The surface covered by the binder was a stretch of β-sheet and its adjoining loops on a bacterial transposase IS200-like domain-containing protein. Its strands carried valine, histidine, cysteine and aromatic residues, and its loops added charged ones.

Target: MHFRKSAHTTYKTEYHVVWTPRYRHRLFADAGVKAYAETILKHPEGLEGDIEVIALNVQQDHVHMVIVIPPRIAVASVIQYIKTHSAKILKQKFPFMRRLVWGRPDIWSVGYCVSTVGMNEKVILNYVRSQDEEDRGQQQFEF

Starting design, a 69-residue minibinder: MEERIEALAEEMIEAIESGKGPTDKNFPFPTDKGRPSPIRVVFKPPKNEEEVEEIRLMIRFQLRIVFSQ

Co-folded model of the target and the binder:
Amino acid sequence: MHFRKSAHTTYKTEYHVVWTPRYRHRLFADAGVKAYAETILKHPEGLEGDIEVIALNVQQDHVHMVIVIPPRIAVASVIQYIKTHSAKILKQKFPFMRRLVWGRPDIWSVGYCVSTVGMNEKVILNYVRSQDEEDRGQQQFEF
Amino acid sequence: MEERIEALAEEMIEAIESGKGPTDKNFPFPTDKGRPSPIRVVFKPPKNEEEVEEIRLMIRFQLRIVFSQ
């Protein structure tokens, strides 16, 4: 398969994906848990090499991800893989998460929202990144 | 802008609850130029109020992203 040779340089299809913890559990209230989750979600193992997470923000009640997926690969397959794989890793690392998911469903919501990022990547990335500043009680002002 | 985002989110939720359930279709919404910008909501049909709230939260966050473009 030659996806690495042409798909990386010919076109980019960027997606903004949002999903939430199951039942809005506050999985990431602890900064260490949040940082670990950000590490595994930013660099998902086992994806094809031309799939890239280029921005990520993990909040207490949602995940924002900007991800590059070649058009030949189904977005749903990639997102389902990332959610399933990260849930497995997080439950192995943090025992309290296993208690939250006794039975089914898992630690993530059953669905997600996705839109294409087509116009101003810098604006979208700045929005995703600036959410941490707003969570600290500091607001951006319109000047 | 938040009022517009909430109104659109409720409109999308009402469509989902009225039997348009899991869908791969895009939901257009207005932009500053009047062009629709597609959002896709992918979910299984909600089974209870908590699942509806999860979908509503996801839609609100996605709309904020799109309106920041």

All structures and effects on binding were computed, not measured. Each trial made substitutions in the best design so far, called the reference. The starting design was the first reference, and it could not be placed reliably on the target.

Trial 1 made L57W + I65M in the binder's second helix, where neither old residue had an assignable partner. The pair probably left the binder holding the target about as tightly in the prediction. The pose remained uncertain, and neither substitution was kept.

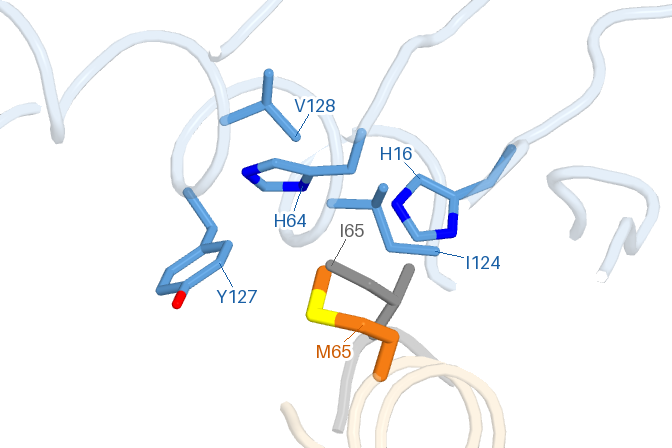
I65M near target His16, His64 and Tyr127, with the old side chain gray, the new one orange and target residues blue. Each close-up shows one of several predicted models, with close polar atoms joined by dashes; only those that persist from model to model count as bonds in the text.

Trial 2 combined R40M + I59Y, in the binder's second strand and second helix, again without known contacts. In this binder, they did not appreciably alter predicted binding. No dependable interface emerged, and the reference stood.

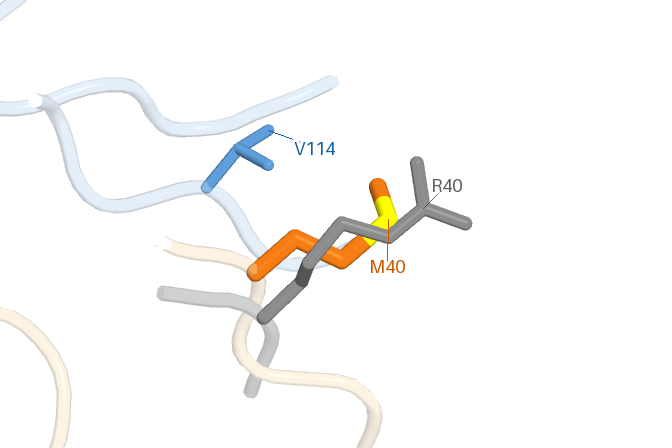
R40M beside target Val114.

Trial 3 introduced V42E + E54I + R64I into the same unplaced strand and helix. The set appeared detrimental to modelled binding and was dropped. Without a trustworthy pose, the loss had no structural explanation.

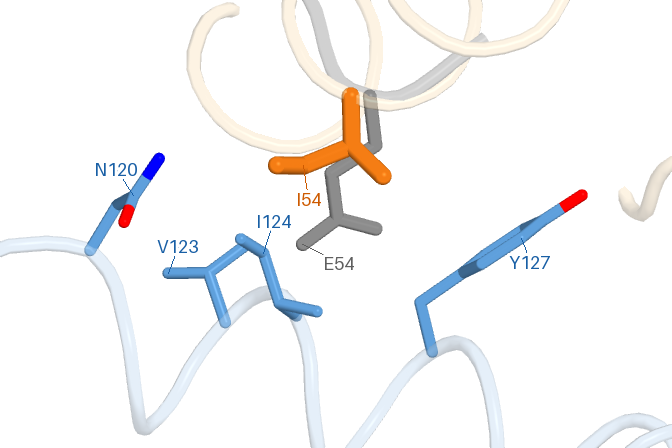
E54I with target Asn120, Val123, Ile124 and Tyr127.

Trial 4 made E51R + E54K + M58V at helix positions whose partners were unknown. With these substitutions, predicted affinity fell. Reversing two negative charges may have hurt, but the placement was too uncertain to tell.

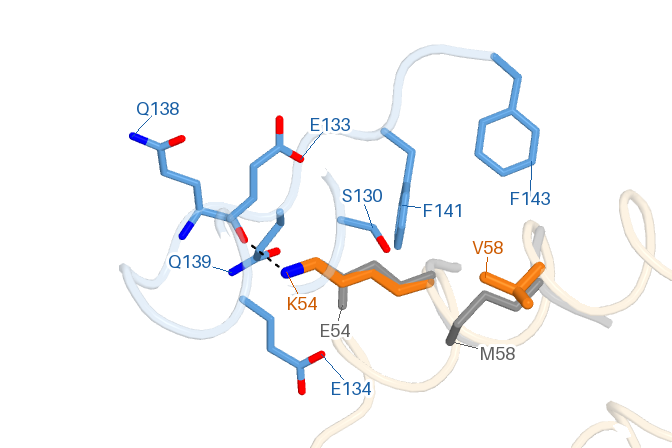
E54K and M58V with target Glu133, Glu134 and Phe141.

Trial 5 tested E54H + S68G, also at positions without established contacts. Here the pair lowered computed binding. The pose stayed unresolved, although glycine's tendency to destabilize helices offered one possible cause.

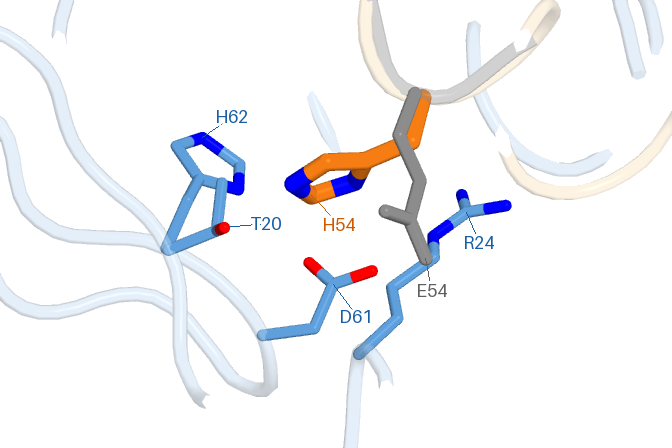
E54H near target Thr20, Arg24, Asp61 and His62.

Trial 6 shortened two unplaced helix side chains through L57T + Q62A. The variant was predicted to bind much like the reference. It found no definite position either and was set aside.

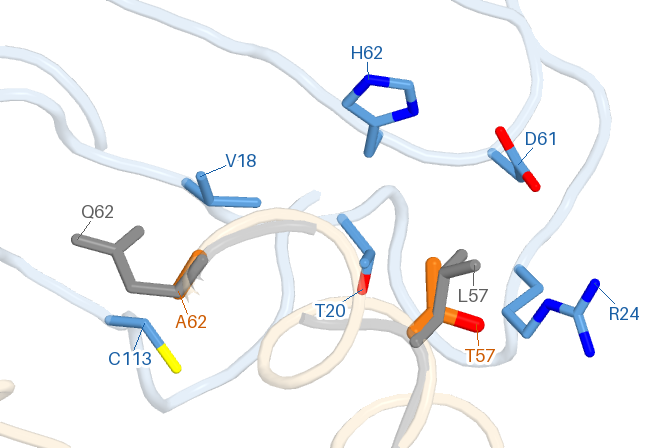
L57T and Q62A with target Val18, Thr20, Asp61 and Cys113.

Trial 7 made L57S + S68T, with the old residues' partners still undefined. The pair probably left modelled binding about as tight as before. The interface remained ambiguous, and the reference was retained.

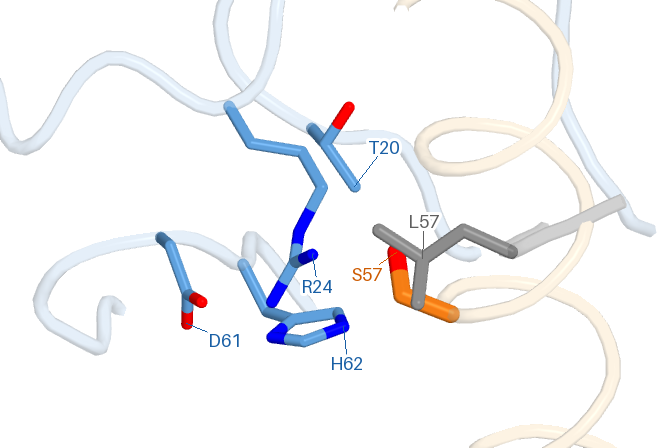
L57S near target Thr20, Arg24, Asp61 and His62.

Trial 8 applied Q62A + I65T to the same unplaced helix. In this binder, the pair made little difference to expected binding. The smaller side chains did not settle the pose and were not kept.

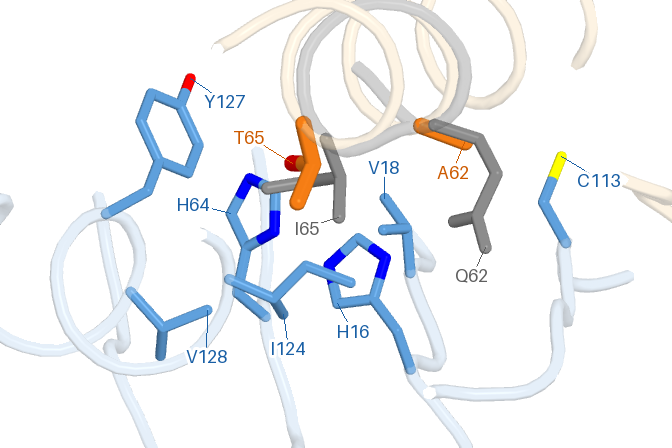
Q62A and I65T with target His16, Val18, His64 and Cys113.

Trial 9 used E51W + M58H to put rings at two positions lacking known partners. The pair appeared detrimental to predicted binding. No reliable contacts explained why, and the starting design remained the reference.

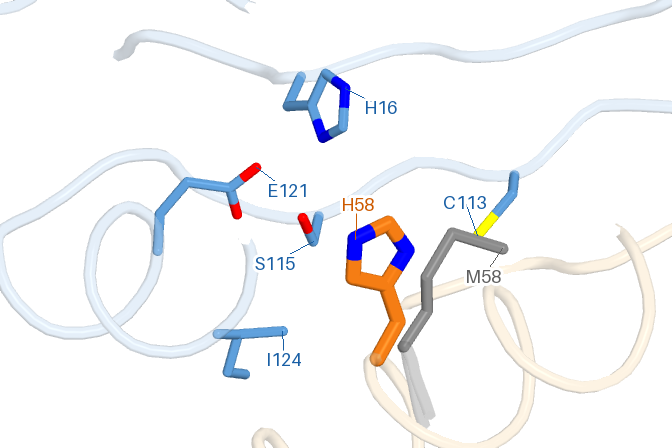
M58H with target His16, Cys113 and Ser115.

Trial 10 made F43Q + Q62M, replacing a strand phenylalanine and a helix glutamine, neither with assignable contacts. With this pair, predicted affinity rose sharply, and the variant became the reference.

A defined pose now appeared. Binder Gln43 hydrogen-bonded to the backbone of target Gly111, while binder Met62 lay across two target strands, against His16, Val17, Val18, Cys113, Val114 and Ser115. Methionine is long, flexible and nonpolar, so it plausibly fitted this patch without the cost of burying glutamine's amide. The trial did not separate the two contributions.

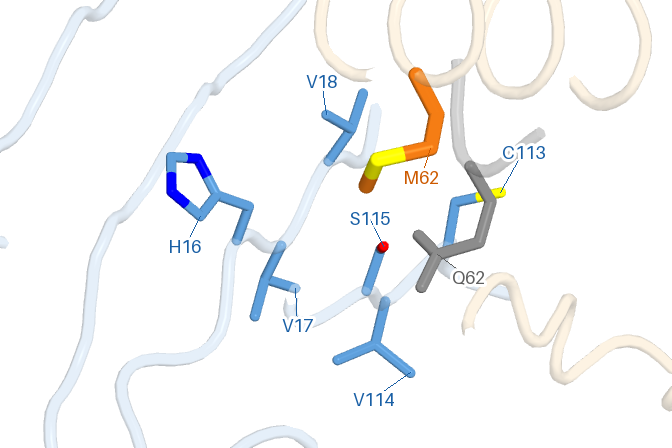
Q62M against target His16 to Val18 and Cys113 to Ser115.

Trial 11 made E6K + L57T + F61A. Binder Glu6 had no persistent partner, Leu57 rested on target Thr20, Arg24 and Asp61, and Phe61 on target Asp61 and His62. Here the set raised predicted binding and was carried forward.

Binder Thr57 kept the leucine's partners, Ala61 kept only target His62, and Lys6 stayed free of the target. The pose shifted, bringing binder Pro38, Val66 and Phe67 against target Ile124. Smaller side chains may have let the helix sit more comfortably beside these polar loops.

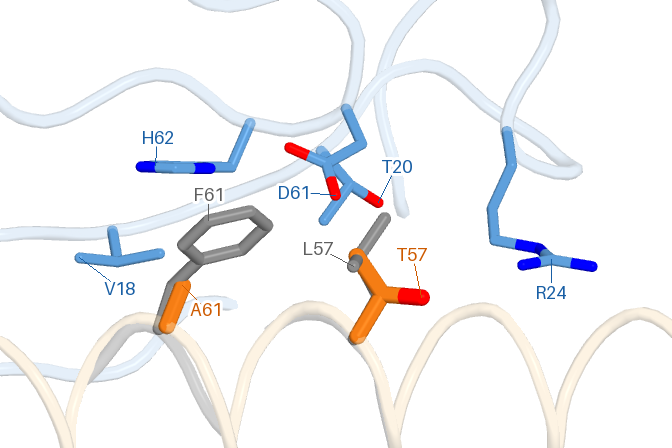
L57T and F61A near target Thr20, Arg24, Asp61 and His62, with the old binder overlaid on the new pose.

Trial 12 tested L8I + F29V. Binder Leu8 had no lasting target contact, and Phe29 only grazed target Phe141. The variant was a stronger predicted binder than the reference and replaced it.

Neither new residue steadily touched the target, and another shift in pose removed the recent contacts with target Ile124. The contacts did not explain the gain, which may have come from packing within the binder.

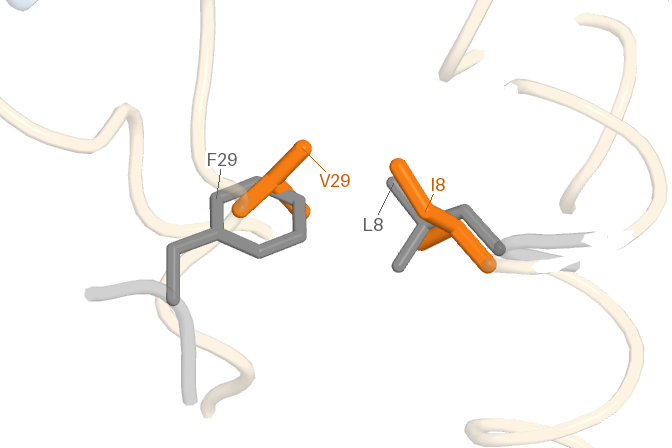
L8I and F29V, with no target residue near enough to draw.

Trial 13 made R40S + M62A + Q69F. Binder Arg40 lay against target Val114 and shared a backbone hydrogen bond with it, Met62 spanned the two target strands, and Gln69 brushed target His16 and Val117. The set probably left the binder holding far less tightly, as modelled, and was rejected.

Binder Ser40 kept only the backbone bond, Ala62 reached just target Val18 and Cys113, and Phe69 met target Ile124. The pose moved, and binder Pro38 lost its backbone hydrogen bond to target Ser115. Reduced coverage of the sheet was a likely contributor.

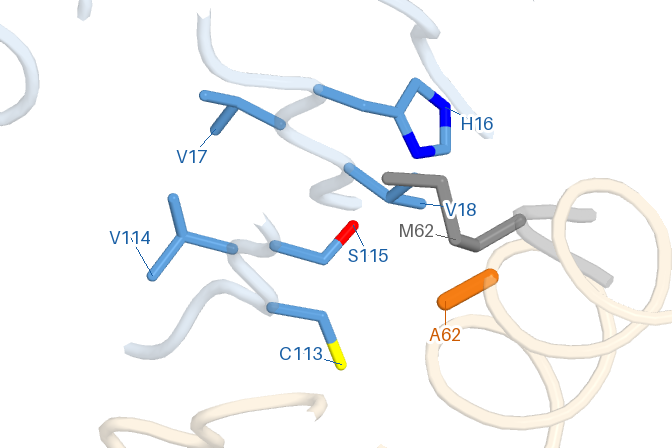
M62A with target His16 to Val18 and Cys113 to Ser115.

Trial 14 introduced Q43L + M62V + I65L. Binder Gln43 had bonded to target Gly111, Met62 had covered the central patch, and Ile65 had touched target His16 and His64. In this binder, the set greatly reduced predicted binding.

Binder Leu43 touched target Gly111 without the hydrogen bond, Val62 reached only target Val18 and Cys113, and Leu65 moved to target Tyr127. The bond from binder Pro38 to target Ser115 was lost again. Valine's short reach suggested that nonpolar character alone was insufficient at binder position 62, though all three substitutions could have contributed.

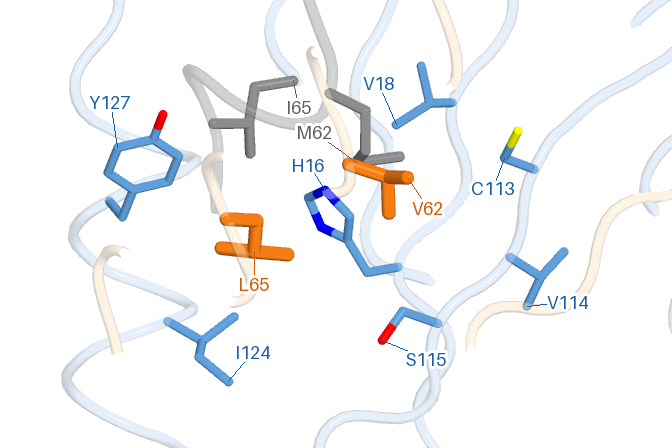
M62V and I65L with target His16, Val18, Cys113 and Tyr127.

Trial 15 made V42A + M62S. Binder Val42 had both packing and a backbone hydrogen bond with target Tyr112, while Met62 bridged the strands as before. The pair appeared highly detrimental to computed binding, and the reference stood.

Binder Ala42 preserved both interactions, but Ser62 merely skimmed the patch. Binder Pro38 lost its bond to target Ser115, and Met58 left target Cys113. This again pointed toward the missing methionine, for which new contacts from binder Ile65 to target Ile124 and Tyr127 apparently did not compensate.

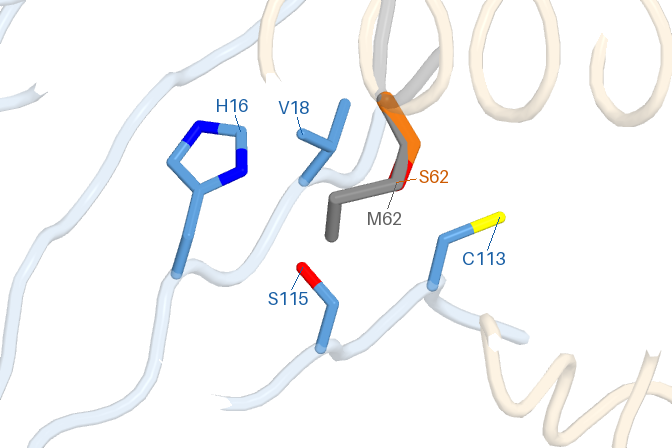
M62S with target His16, Val18, Cys113 and Ser115.

Trial 16 tested S37I + I59L. Binder Ser37 had no stable partner, and Ile59 lightly touched target Cys113. With this pair, predicted affinity rose, giving a new reference.

Binder Ile37 settled against target Val117, whereas Leu59 made no steady contact. Isoleucine suits β-strands and may have extended the nonpolar interface along this one. The gain came even though binder Gln43 lost its hydrogen bond to target Gly111, suggesting that bond was dispensable.

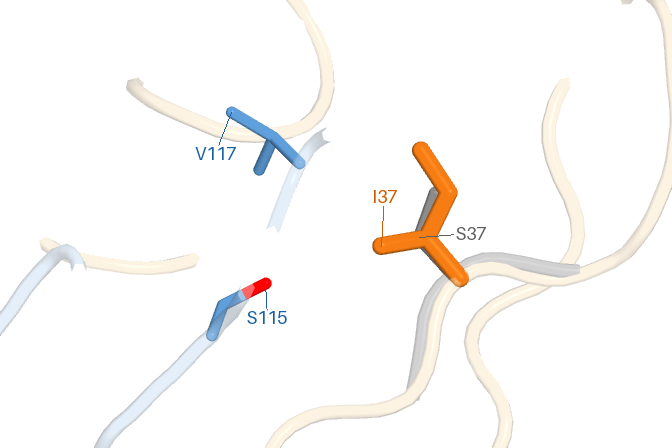
S37I beside target Ser115 and Val117.

Trial 17 made R40T + K44I. Binder Arg40 had paired through its backbone with target Val114, and Lys44 had leaned on target Val110. Here the substitutions lowered predicted binding and were discarded.

Both interactions survived, and binder Thr40 even added packing against target Val114. However, binder Ile39 lost target Cys113, and Met62 lost target Val17. That loosening, or the removal of two positive charges, may have mattered, but the contacts gave no clear answer.

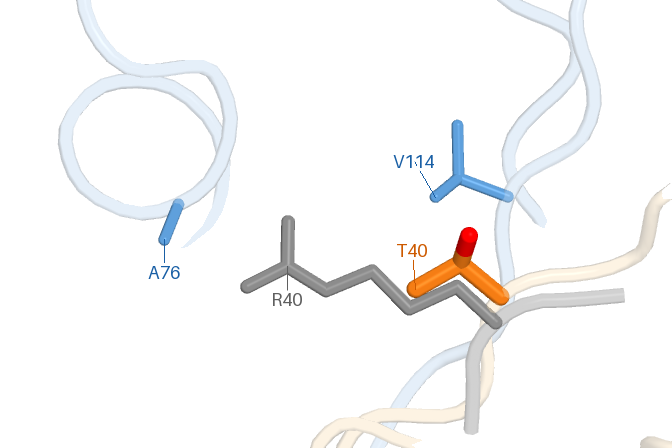
R40T with target Ala76 and Val114.

Trial 18 combined R40Q + I65V, replacing the arginine paired with target Val114 and the isoleucine resting on target His16 and His64. The variant was a weaker predicted binder than the reference.

Binder Gln40 kept the backbone bond. Binder Val65 retained target His64 but exchanged His16 for Met119, Ile124 and Tyr127. Contacts from binder Ile39, Lys44 and Met62 to target Cys113, Val110 and Val17, respectively, disappeared. Packing on and beside the sheet seemed worth more than the contacts gained.

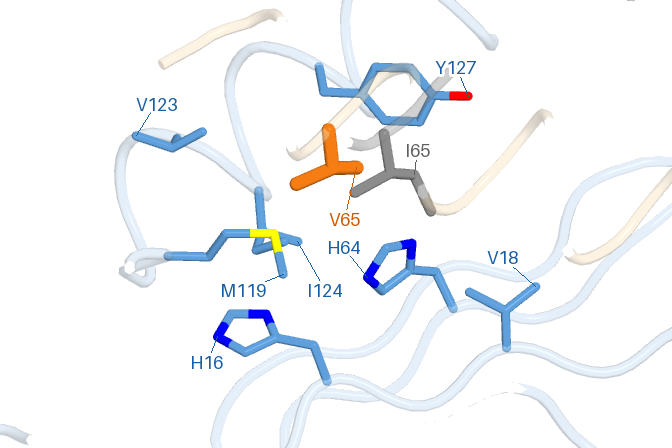
I65V with target His16, His64, Met119, Ile124 and Tyr127.

Trial 19 made R40P + I65R, starting from the same contacts with target Val114, His16 and His64. The pair probably left the binder attached far less tightly in the prediction.

Binder Pro40 lost the backbone bond and only grazed target Cys113. The pose shifted, and binder Val42 parted from target Tyr112. Proline has no backbone NH to donate, so it likely disrupted the strand pairing. A hydrogen bond from binder Arg65 to target His64 and a salt bridge from binder Arg4 to target Glu121 did not offset the loss.

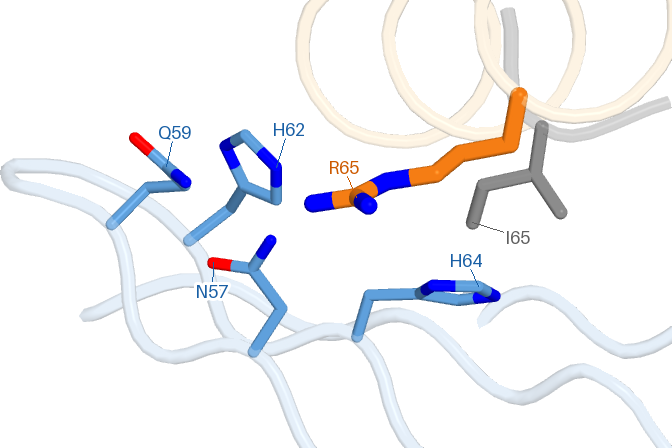
I65R with target Asn57, Gln59, His62 and His64.

The best design overall was that of trial 16, carrying E6K + L8I + F29V + S37I + F43Q + L57T + I59L + F61A + Q62M. Its modelled interface was well defined, and its predicted binding far exceeded that of the start.

Final design: MEERIKAIAEEMIEAIESGKGPTDKNFPVPTDKGRPIPIRVVQKPPKNEEEVEEIRTMLRAMLRIVFSQ

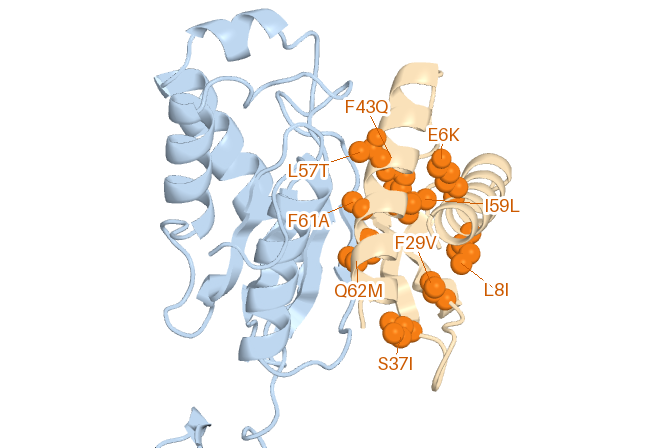
The final complex, with the target pale blue, the binder pale orange and side chains differing from the start as orange spheres.

The predictions favored a binder that paired a strand with the target's sheet and laid a helix across it. Along the strand, the backbones of binder Pro38, Arg40 and Val42 bonded to target Ser115, Val114 and Tyr112, while nonpolar Ile37 and Ile39 met target Val117 and Cys113. On the helix, the favored arrangement was a long, flexible, nonpolar Met62 over target Val18, Cys113 and their neighbors, flanked by binder Met58 and by Ile65 against target His16 and His64. Small binder residues, Thr57 and Ala61, sat beside target Asp61 and His62, and acidic binder Glu51 and Glu54 formed salt bridges with target Arg22.

Because substitutions always came in groups, the preferences at single positions remained inferences. With that limit, the predictions favored keeping both binder glutamates and avoiding short side chains at position 62, replacements of Ile65 that gave up target His16, and replacements of Arg40, particularly a proline in the paired strand.